The binder covered a mostly helical surface of an HPt domain-containing protein from Puccinia striiformis, where aromatic and small nonpolar side chains lay among arginines and glutamates. It was a minibinder of 69 residues that met this surface with three helices and their adjoining loops. All structures and binding outcomes described here were computed, not measured.

Target sequence: MPVIEEIVQEYGEAHLEIFIQAYLRRCDSTIRAMEEFFQRGDLSRLAAQAAKLQRWSAALGLNRVYGLSTQILIQSGSNPMNHEEEQIGGKIKLLTRQNARAIQALRQILANRRT

Starting binder sequence: SKLYLFLLTSPEGRKFIAKMNRSLFASDLEEEAKELGVSKLTKEQIDKVADKAVEFMAEKNKEIAKALQ

The two are predicted to dock like this:
Amino acid sequence: MPVIEEIVQEYGEAHLEIFIQAYLRRCDSTIRAMEEFFQRGDLSRLAAQAAKLQRWSAALGLNRVYGLSTQILIQSGSNPMNHEEEQIGGKIKLLTRQNARAIQALRQILANRRT
Amino acid sequence: SKLYLFLLTSPEGRKFIAKMNRSLFASDLEEEAKELGVSKLTKEQIDKVADKAVEFMAEKNKEIAKALQ
Repeated sequence: MPVIEEIVQEYGEAHLEIFIQAYLRRCDSTIRAMEEFFQRGDLSRLAAQAAKLQRWSAALGLNRVYGLSTQILIQSGSNPMNHEEEQIGGKIKLLTRQNARAIQALRQILANRRT
Repeated sequence: SKLYLFLLTSPEGRKFIAKMNRSLFASDLEEEAKELGVSKLTKEQIDKVADKAVEFMAEKNKEIAKALQ
């Protein structure tokens, strides 16, 4: 996570904690909103949530969350056929799993730096 | 609907995406800082994080654009 390390060097430990805590506070509700909008067929609001997660994951250097958010954004911004819609659903499930790994890593970073 | 993908395929389009996302992320950061009860982040601190996010995005979006060719 080079972006996280760089932020600590430039902004101090307290500022890194703020950005990590913002992500940890909001990431699950953002992904839940993506799943809900997908189930409703509201692809424009799905795209908006994917773009938000894209920006937050970029700020924290979360490569896999960023990649999946970007793929979902691209697919939800087009006019997907039924096959492509099944791919979006699968990507949201994969995103949930990758986000769980990101949460674990971010909490470990906080624990290591507070002590 | 295909505008984001079209913009990804050129350096000018990627610069436009970066500029748009920098502005949106600065607004996102201000909103989230208020919700966390940390209203004392300066605009300079928010802008620095937004700049770093845009740098990450620029690198990754070049990789994505190549994969789409």

Each mutant was made from the best design so far, called the incumbent, and compared with it. All replacements were in the binder.

## Mutant 1: K60A

When K60A was introduced, the predicted verdict for binding was impairment. In the binder's third helix, Lys60 had hydrogen-bonded to target Asn63 and rested against target Tyr66. Alanine still touched the tyrosine but could not form the hydrogen bond, which may explain the loss. The starting design remained the incumbent.

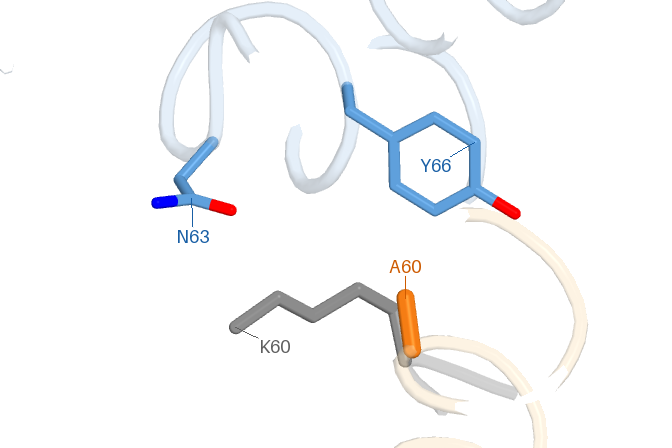
K60A beside target Asn63 and Tyr66, with the old side chain in gray, the new one in orange and target residues in blue. Each close-up shows one of several predicted models, with close polar atoms joined by dashes; some don't hold up in repeat predictions, and the text doesn't count them.

## Mutant 2: E32A

Engineered into the incumbent, E32A was predicted to preserve binding. Glu32, in the second helix, had touched target Ala22, Arg26 and Trp56 and formed a salt bridge with the arginine. Alanine kept only the tryptophan contact, but binder Glu31 took up a salt bridge with Arg26, perhaps compensating for the missing charge. The replacement was not kept.

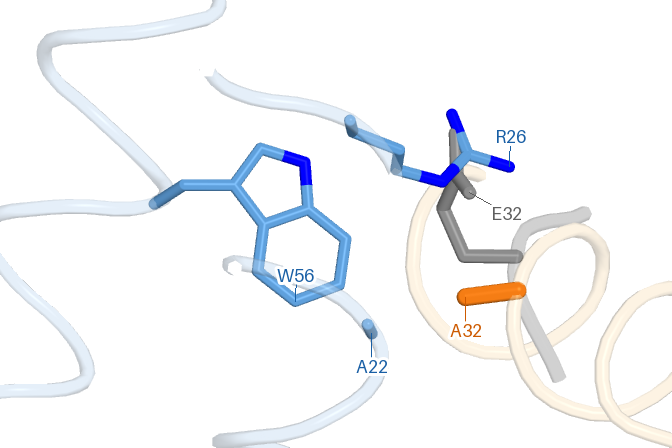
E32A with target Ala22, Arg26 and Trp56.

## Mutant 3: A53M

Modelled binding after A53M was better than that of the incumbent. Ala53, in the third helix, had sat against target Ala58 and Ala59. Methionine retained both and extended to target Arg55, which binder Met57 now also touched. Its longer, flexible side chain probably filled space beside the nonpolar stem of the arginine. A53M was carried forward.

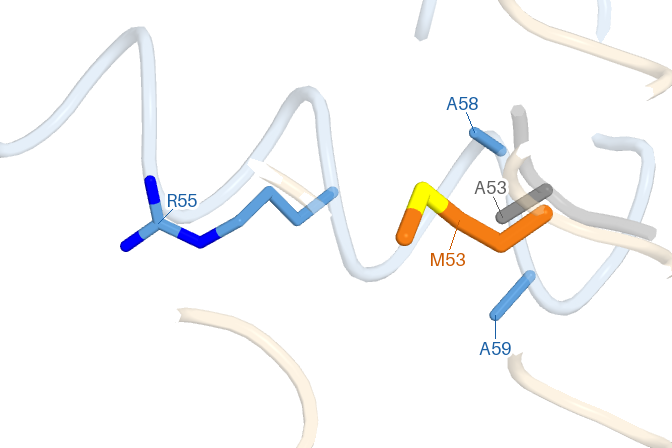
A53M with target Arg55, Ala58 and Ala59.

## Mutant 4: D28L

D28L came out far behind the incumbent in predicted binding. Asp28, in the second helix, had formed a salt bridge with target Arg55 and lain against target Trp56, whereas leucine only grazed them. A branched hydrocarbon apparently suited this site poorly, giving up a polar interaction without supplying close packing in return. Aspartate was retained.

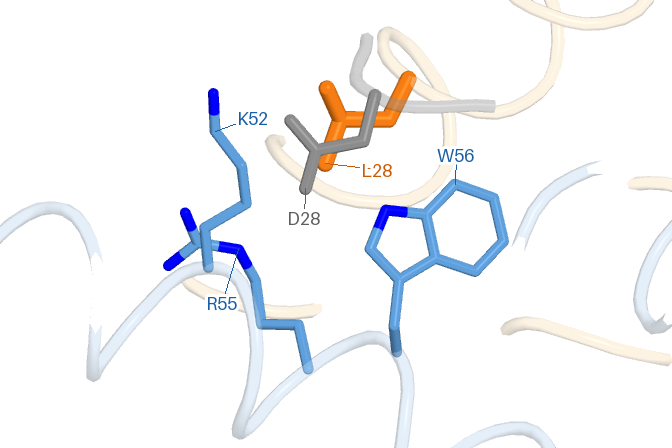
D28L with target Lys52, Arg55 and Trp56.

## Mutant 5: F56Y

For this binder, F56Y was computed to be binding-neutral. Phe56, in the third helix, had contacted target Ala58, Gly61, Asn63 and Tyr66. Tyrosine stayed against Ala58 and Tyr66 and hydrogen-bonded to Asn63, but binder Lys60 and Asn61 lost their hydrogen bonds to the target. The gain and losses may have cancelled, and the incumbent stood.

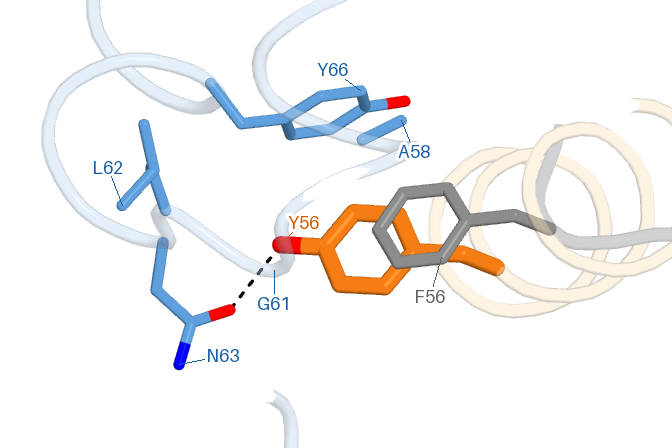
F56Y with target Ala58, Gly61, Asn63 and Tyr66.

## Mutant 6: I64W

I64W was predicted to weaken binding to the target. Ile64, late in the third helix, had touched only target Thr70, while tryptophan also reached target Gln71 and Ile74. Elsewhere, binder Met57 lost contact with target Arg55. These contacts did not clearly explain why the larger side chain fared worse, and it was discarded.

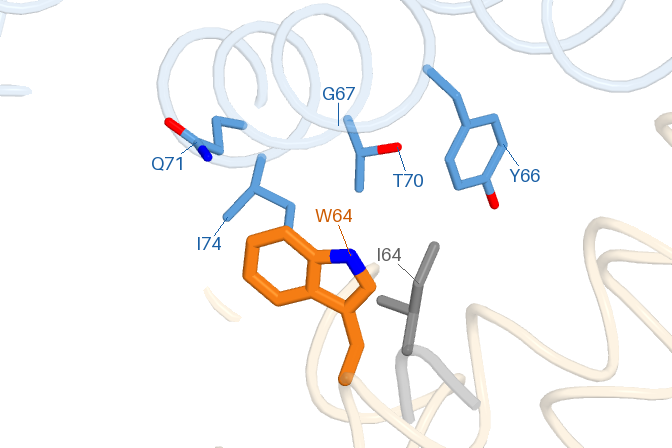
I64W with target Thr70, Gln71 and Ile74.

## Mutant 7: V49M

With V49M, the computed verdict for binding was no change. Val49, in the third helix, had rested on target Phe19, and methionine added target Ile7 and Ala59. Binder Lys48 also gained contacts with target Tyr11, and binder Glu32 a salt bridge with target Arg25. Greater nonpolar reach at this position seemed insufficient by itself, and valine stayed.

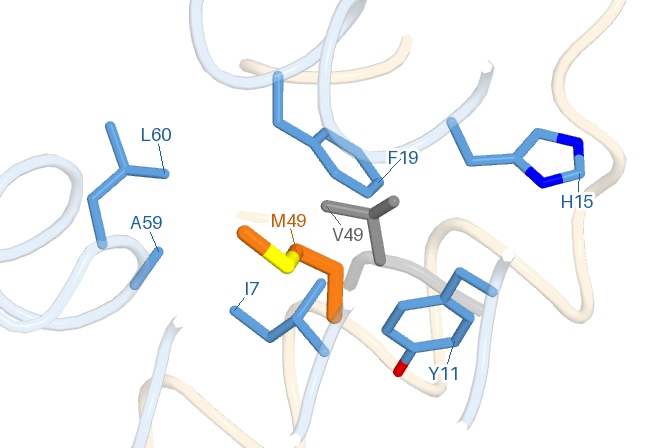
V49M with target Ile7, Phe19 and Ala59.

## Mutant 8: V49K

Built into the incumbent, V49K tightened predicted binding. Where valine had met only target Phe19, lysine also lay against target Ile7, Tyr11 and Ala59. It donated a hydrogen bond to the backbone of Ala59, and its own backbone bonded to Tyr11.

Since methionine had reached much of the same surface without benefit, the advantage plausibly came from lysine's polar tip together with the engagement of Tyr11. The mutant became the incumbent despite losing the salt bridge between binder Asp28 and target Arg55.

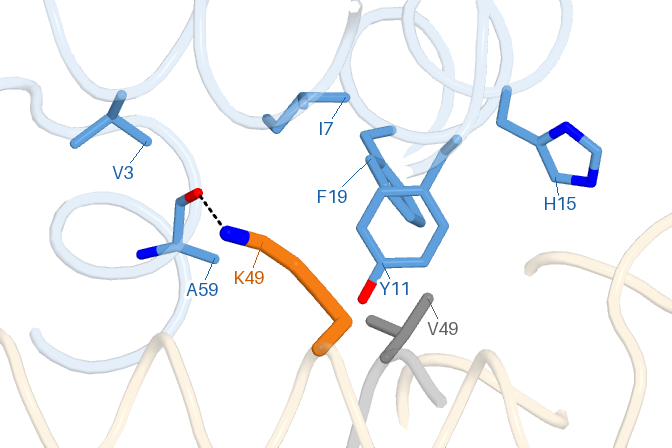
V49K with target Ile7, Tyr11, Phe19 and Ala59.

## Mutant 9: K2F/L41A

Predicted binding after K2F/L41A was far worse than that of the incumbent. Near the binder's amino terminus, lysine and phenylalanine alike only brushed target Gly77 and Ser78. Leu41, in the loop between the second and third helices, had nestled against target His15, Ile18 and Phe19, whereas alanine scarcely reached His15. Loss of this hydrophobic packing was the likelier cause, although neither replacement was tested alone. Both were dropped.

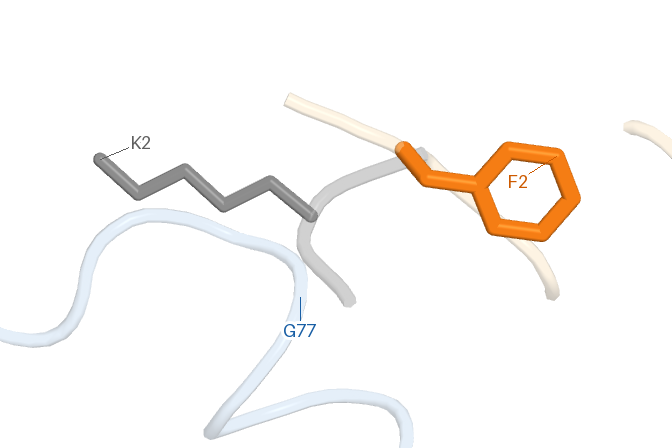
K2F near target Gly77, with the old binder laid onto the new pose.

## Mutant 10: F56Y

Tested again in the design containing Lys49, F56Y came out level with the incumbent in the predictions. Tyrosine kept the contacts of phenylalanine with target Val3, Ala58, Gly61 and Tyr66 and again hydrogen-bonded to target Asn63. Its hydroxyl had now brought no evident benefit in either background, suggesting that the shared ring did the useful work. Phenylalanine was retained.

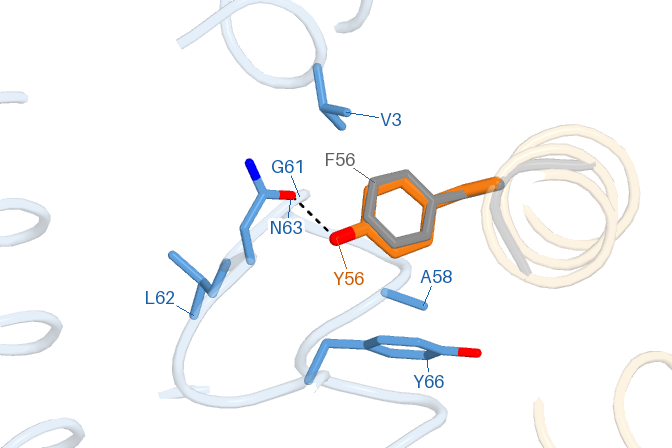
F56Y with target Val3, Ala58, Gly61, Asn63 and Tyr66.

## Mutant 11: K49R

For this binder, K49R hindered modelled binding. Arginine preserved the contacts with target Phe19 and Ala59, including the hydrogen bond to the alanine's backbone, but lost those with target Ile7 and Tyr11. The salt bridge from binder Asp28 to target Arg55 returned without rescuing the mutant. Positive charge alone thus appeared insufficient, and the slimmer lysine, which may have fitted better than a broad guanidinium group, was kept.

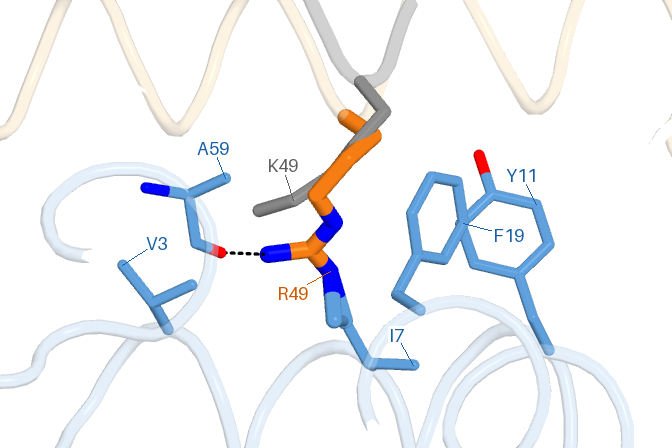
K49R with target Ile7, Tyr11, Phe19 and Ala59.

## Mutant 12: K40L

K40L left predicted binding unchanged. Lys40, in the loop before the third helix, had made only glancing contact with target His15, and leucine found no steady partner. The position seemed to contribute little in this design, so the incumbent was unaltered.

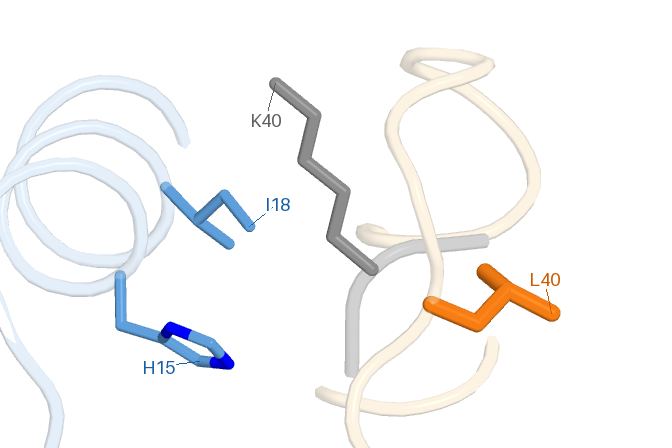
K40L with target His15 and Ile18.

## Mutant 13: D28S/L29V

When D28S/L29V was introduced, the predicted verdict was no change in binding. In the second helix, serine maintained the contact of aspartate with target Trp56 and added a hydrogen bond to it. Valine, like the leucine before it, touched target Phe19 and Trp56. Smaller residues of similar polarity were apparently tolerated together, though opposing effects could not be excluded. Neither was adopted.

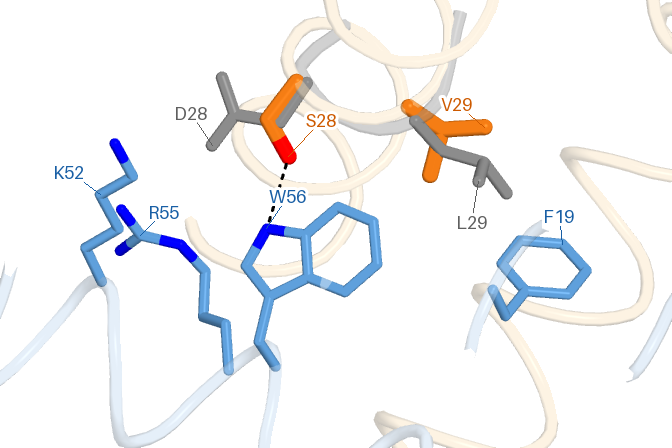
D28S/L29V with target Phe19, Arg55 and Trp56.

## Mutant 14: L24I/D28E

Engineered into the incumbent, L24I/D28E was predicted to tighten binding. Leucine and isoleucine at position 24 of the second helix both lay against target Arg55. Asp28 had by this stage only rested on target Trp56, whereas glutamate also hydrogen-bonded to it and restored the salt bridge with Arg55. The extra methylene probably let the carboxylate reach both partners, but its effect was not separated from that of Ile24. Both replacements were carried forward.

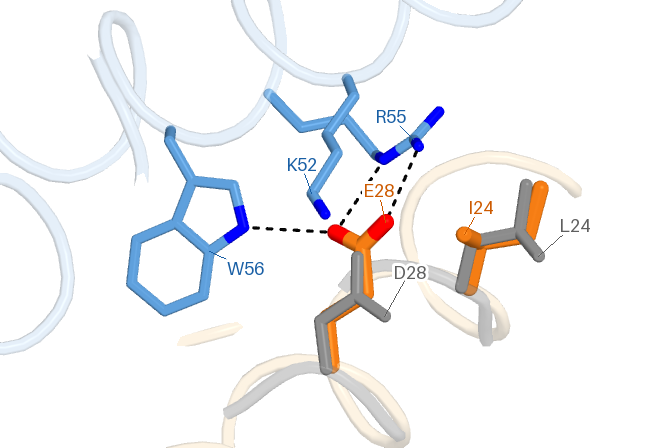
L24I/D28E with target Lys52, Arg55 and Trp56.

## Mutant 15: L36A/Q45V

Computed binding after L36A/Q45V was better than that of the incumbent. Leu36, late in the second helix, had contacted target Gln21 and Ala22, while alanine merely skimmed target Arg25. Early in the third helix, Gln45 had touched target Tyr11 and bonded to it through its own backbone. Valine lost that bond but lay against both Tyr11 and target His15.

Between the two sites, binder Lys40 settled against target Ala14 and His15 and formed a backbone hydrogen bond to the histidine. A better seating of this loop may have produced the gain, which could not be assigned to either replacement alone. This mutant became the incumbent.

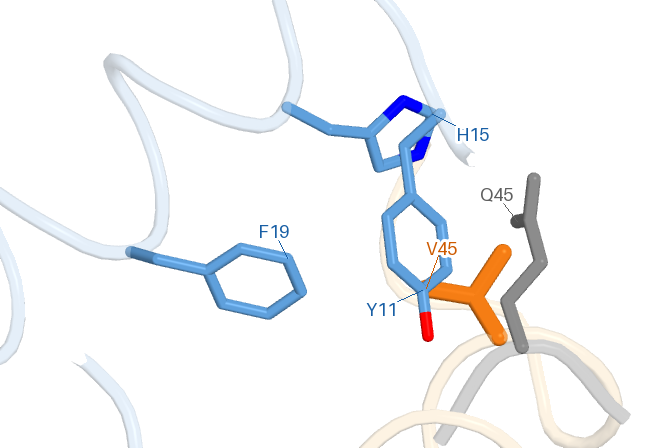
Q45V with target Tyr11, His15 and Phe19.

## Mutant 16: E32Y/V45Y

E32Y/V45Y fell behind the incumbent in predicted binding. Glu32 had formed salt bridges with target Arg25 and Arg26, whereas tyrosine kept only the contact with target Ala22. Tyr45 added target Phe19 to the partners of valine, but binder Leu41 lost its hold on that same ring, and binder Lys48 its salt bridge with target Glu10. Lost charge pairing, crowding near the loop or both could have been responsible. The pair was rejected.

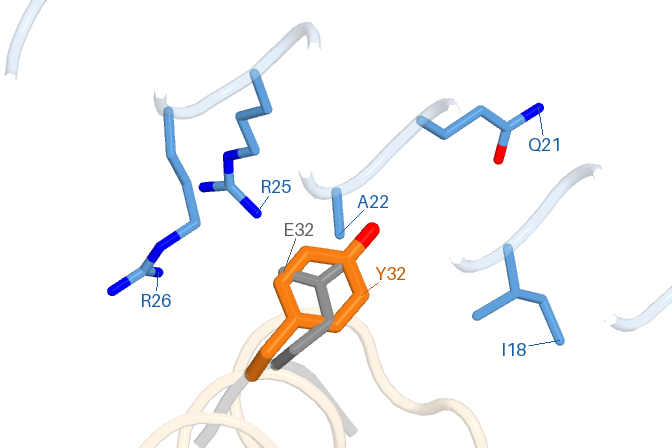
E32Y with target Ala22, Arg25 and Arg26.

## The final design and the target's preferences

The best design was mutant 15, which carried L24I/D28E/L36A/Q45V/V49K/A53M. It was predicted to bind far better than the starting design, and its interface was modelled with confidence.

Final binder sequence: SKLYLFLLTSPEGRKFIAKMNRSIFASELEEEAKEAGVSKLTKEVIDKKADKMVEFMAEKNKEIAKALQ

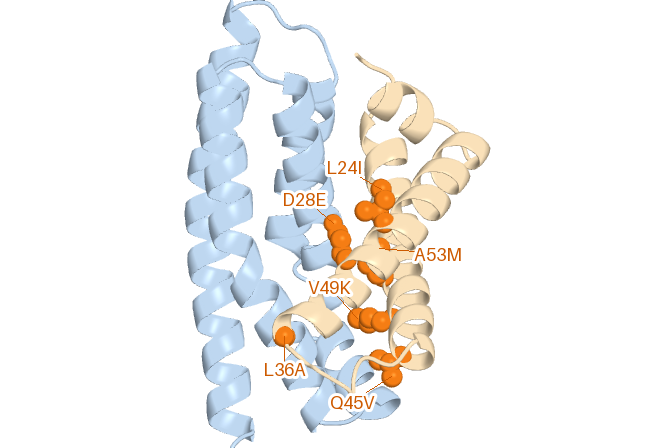
The whole final complex, with the target in pale blue, the binder in pale orange and side chains that differ from the start as orange spheres.

The predictions favored a binder that engaged both the target segment from Arg55 to Ala59 and the aromatic patch of Tyr11, His15 and Phe19. The clearest evidence supported methionine at binder position 53, reaching target Arg55, and lysine at 49, combining packing with hydrogen bonds. Position 28 appeared to need a polar side chain, with glutamate faring best alongside Ile24. Paired replacements also supported a substantial hydrophobic residue at 41, and valine at 45 together with alanine at 36.

Toward the end of the third helix, the predictions accepted either phenylalanine or tyrosine at 56 and preferred lysine to alanine at 60. They argued against leucine at 28, arginine at 49 and tryptophan at 64 and, less directly, against shortening Leu41 or placing tyrosines at both 32 and 45. Added bulk alone was no reliable route to better predicted binding, which tended to follow side chains whose length and polarity matched the neighbouring target surface.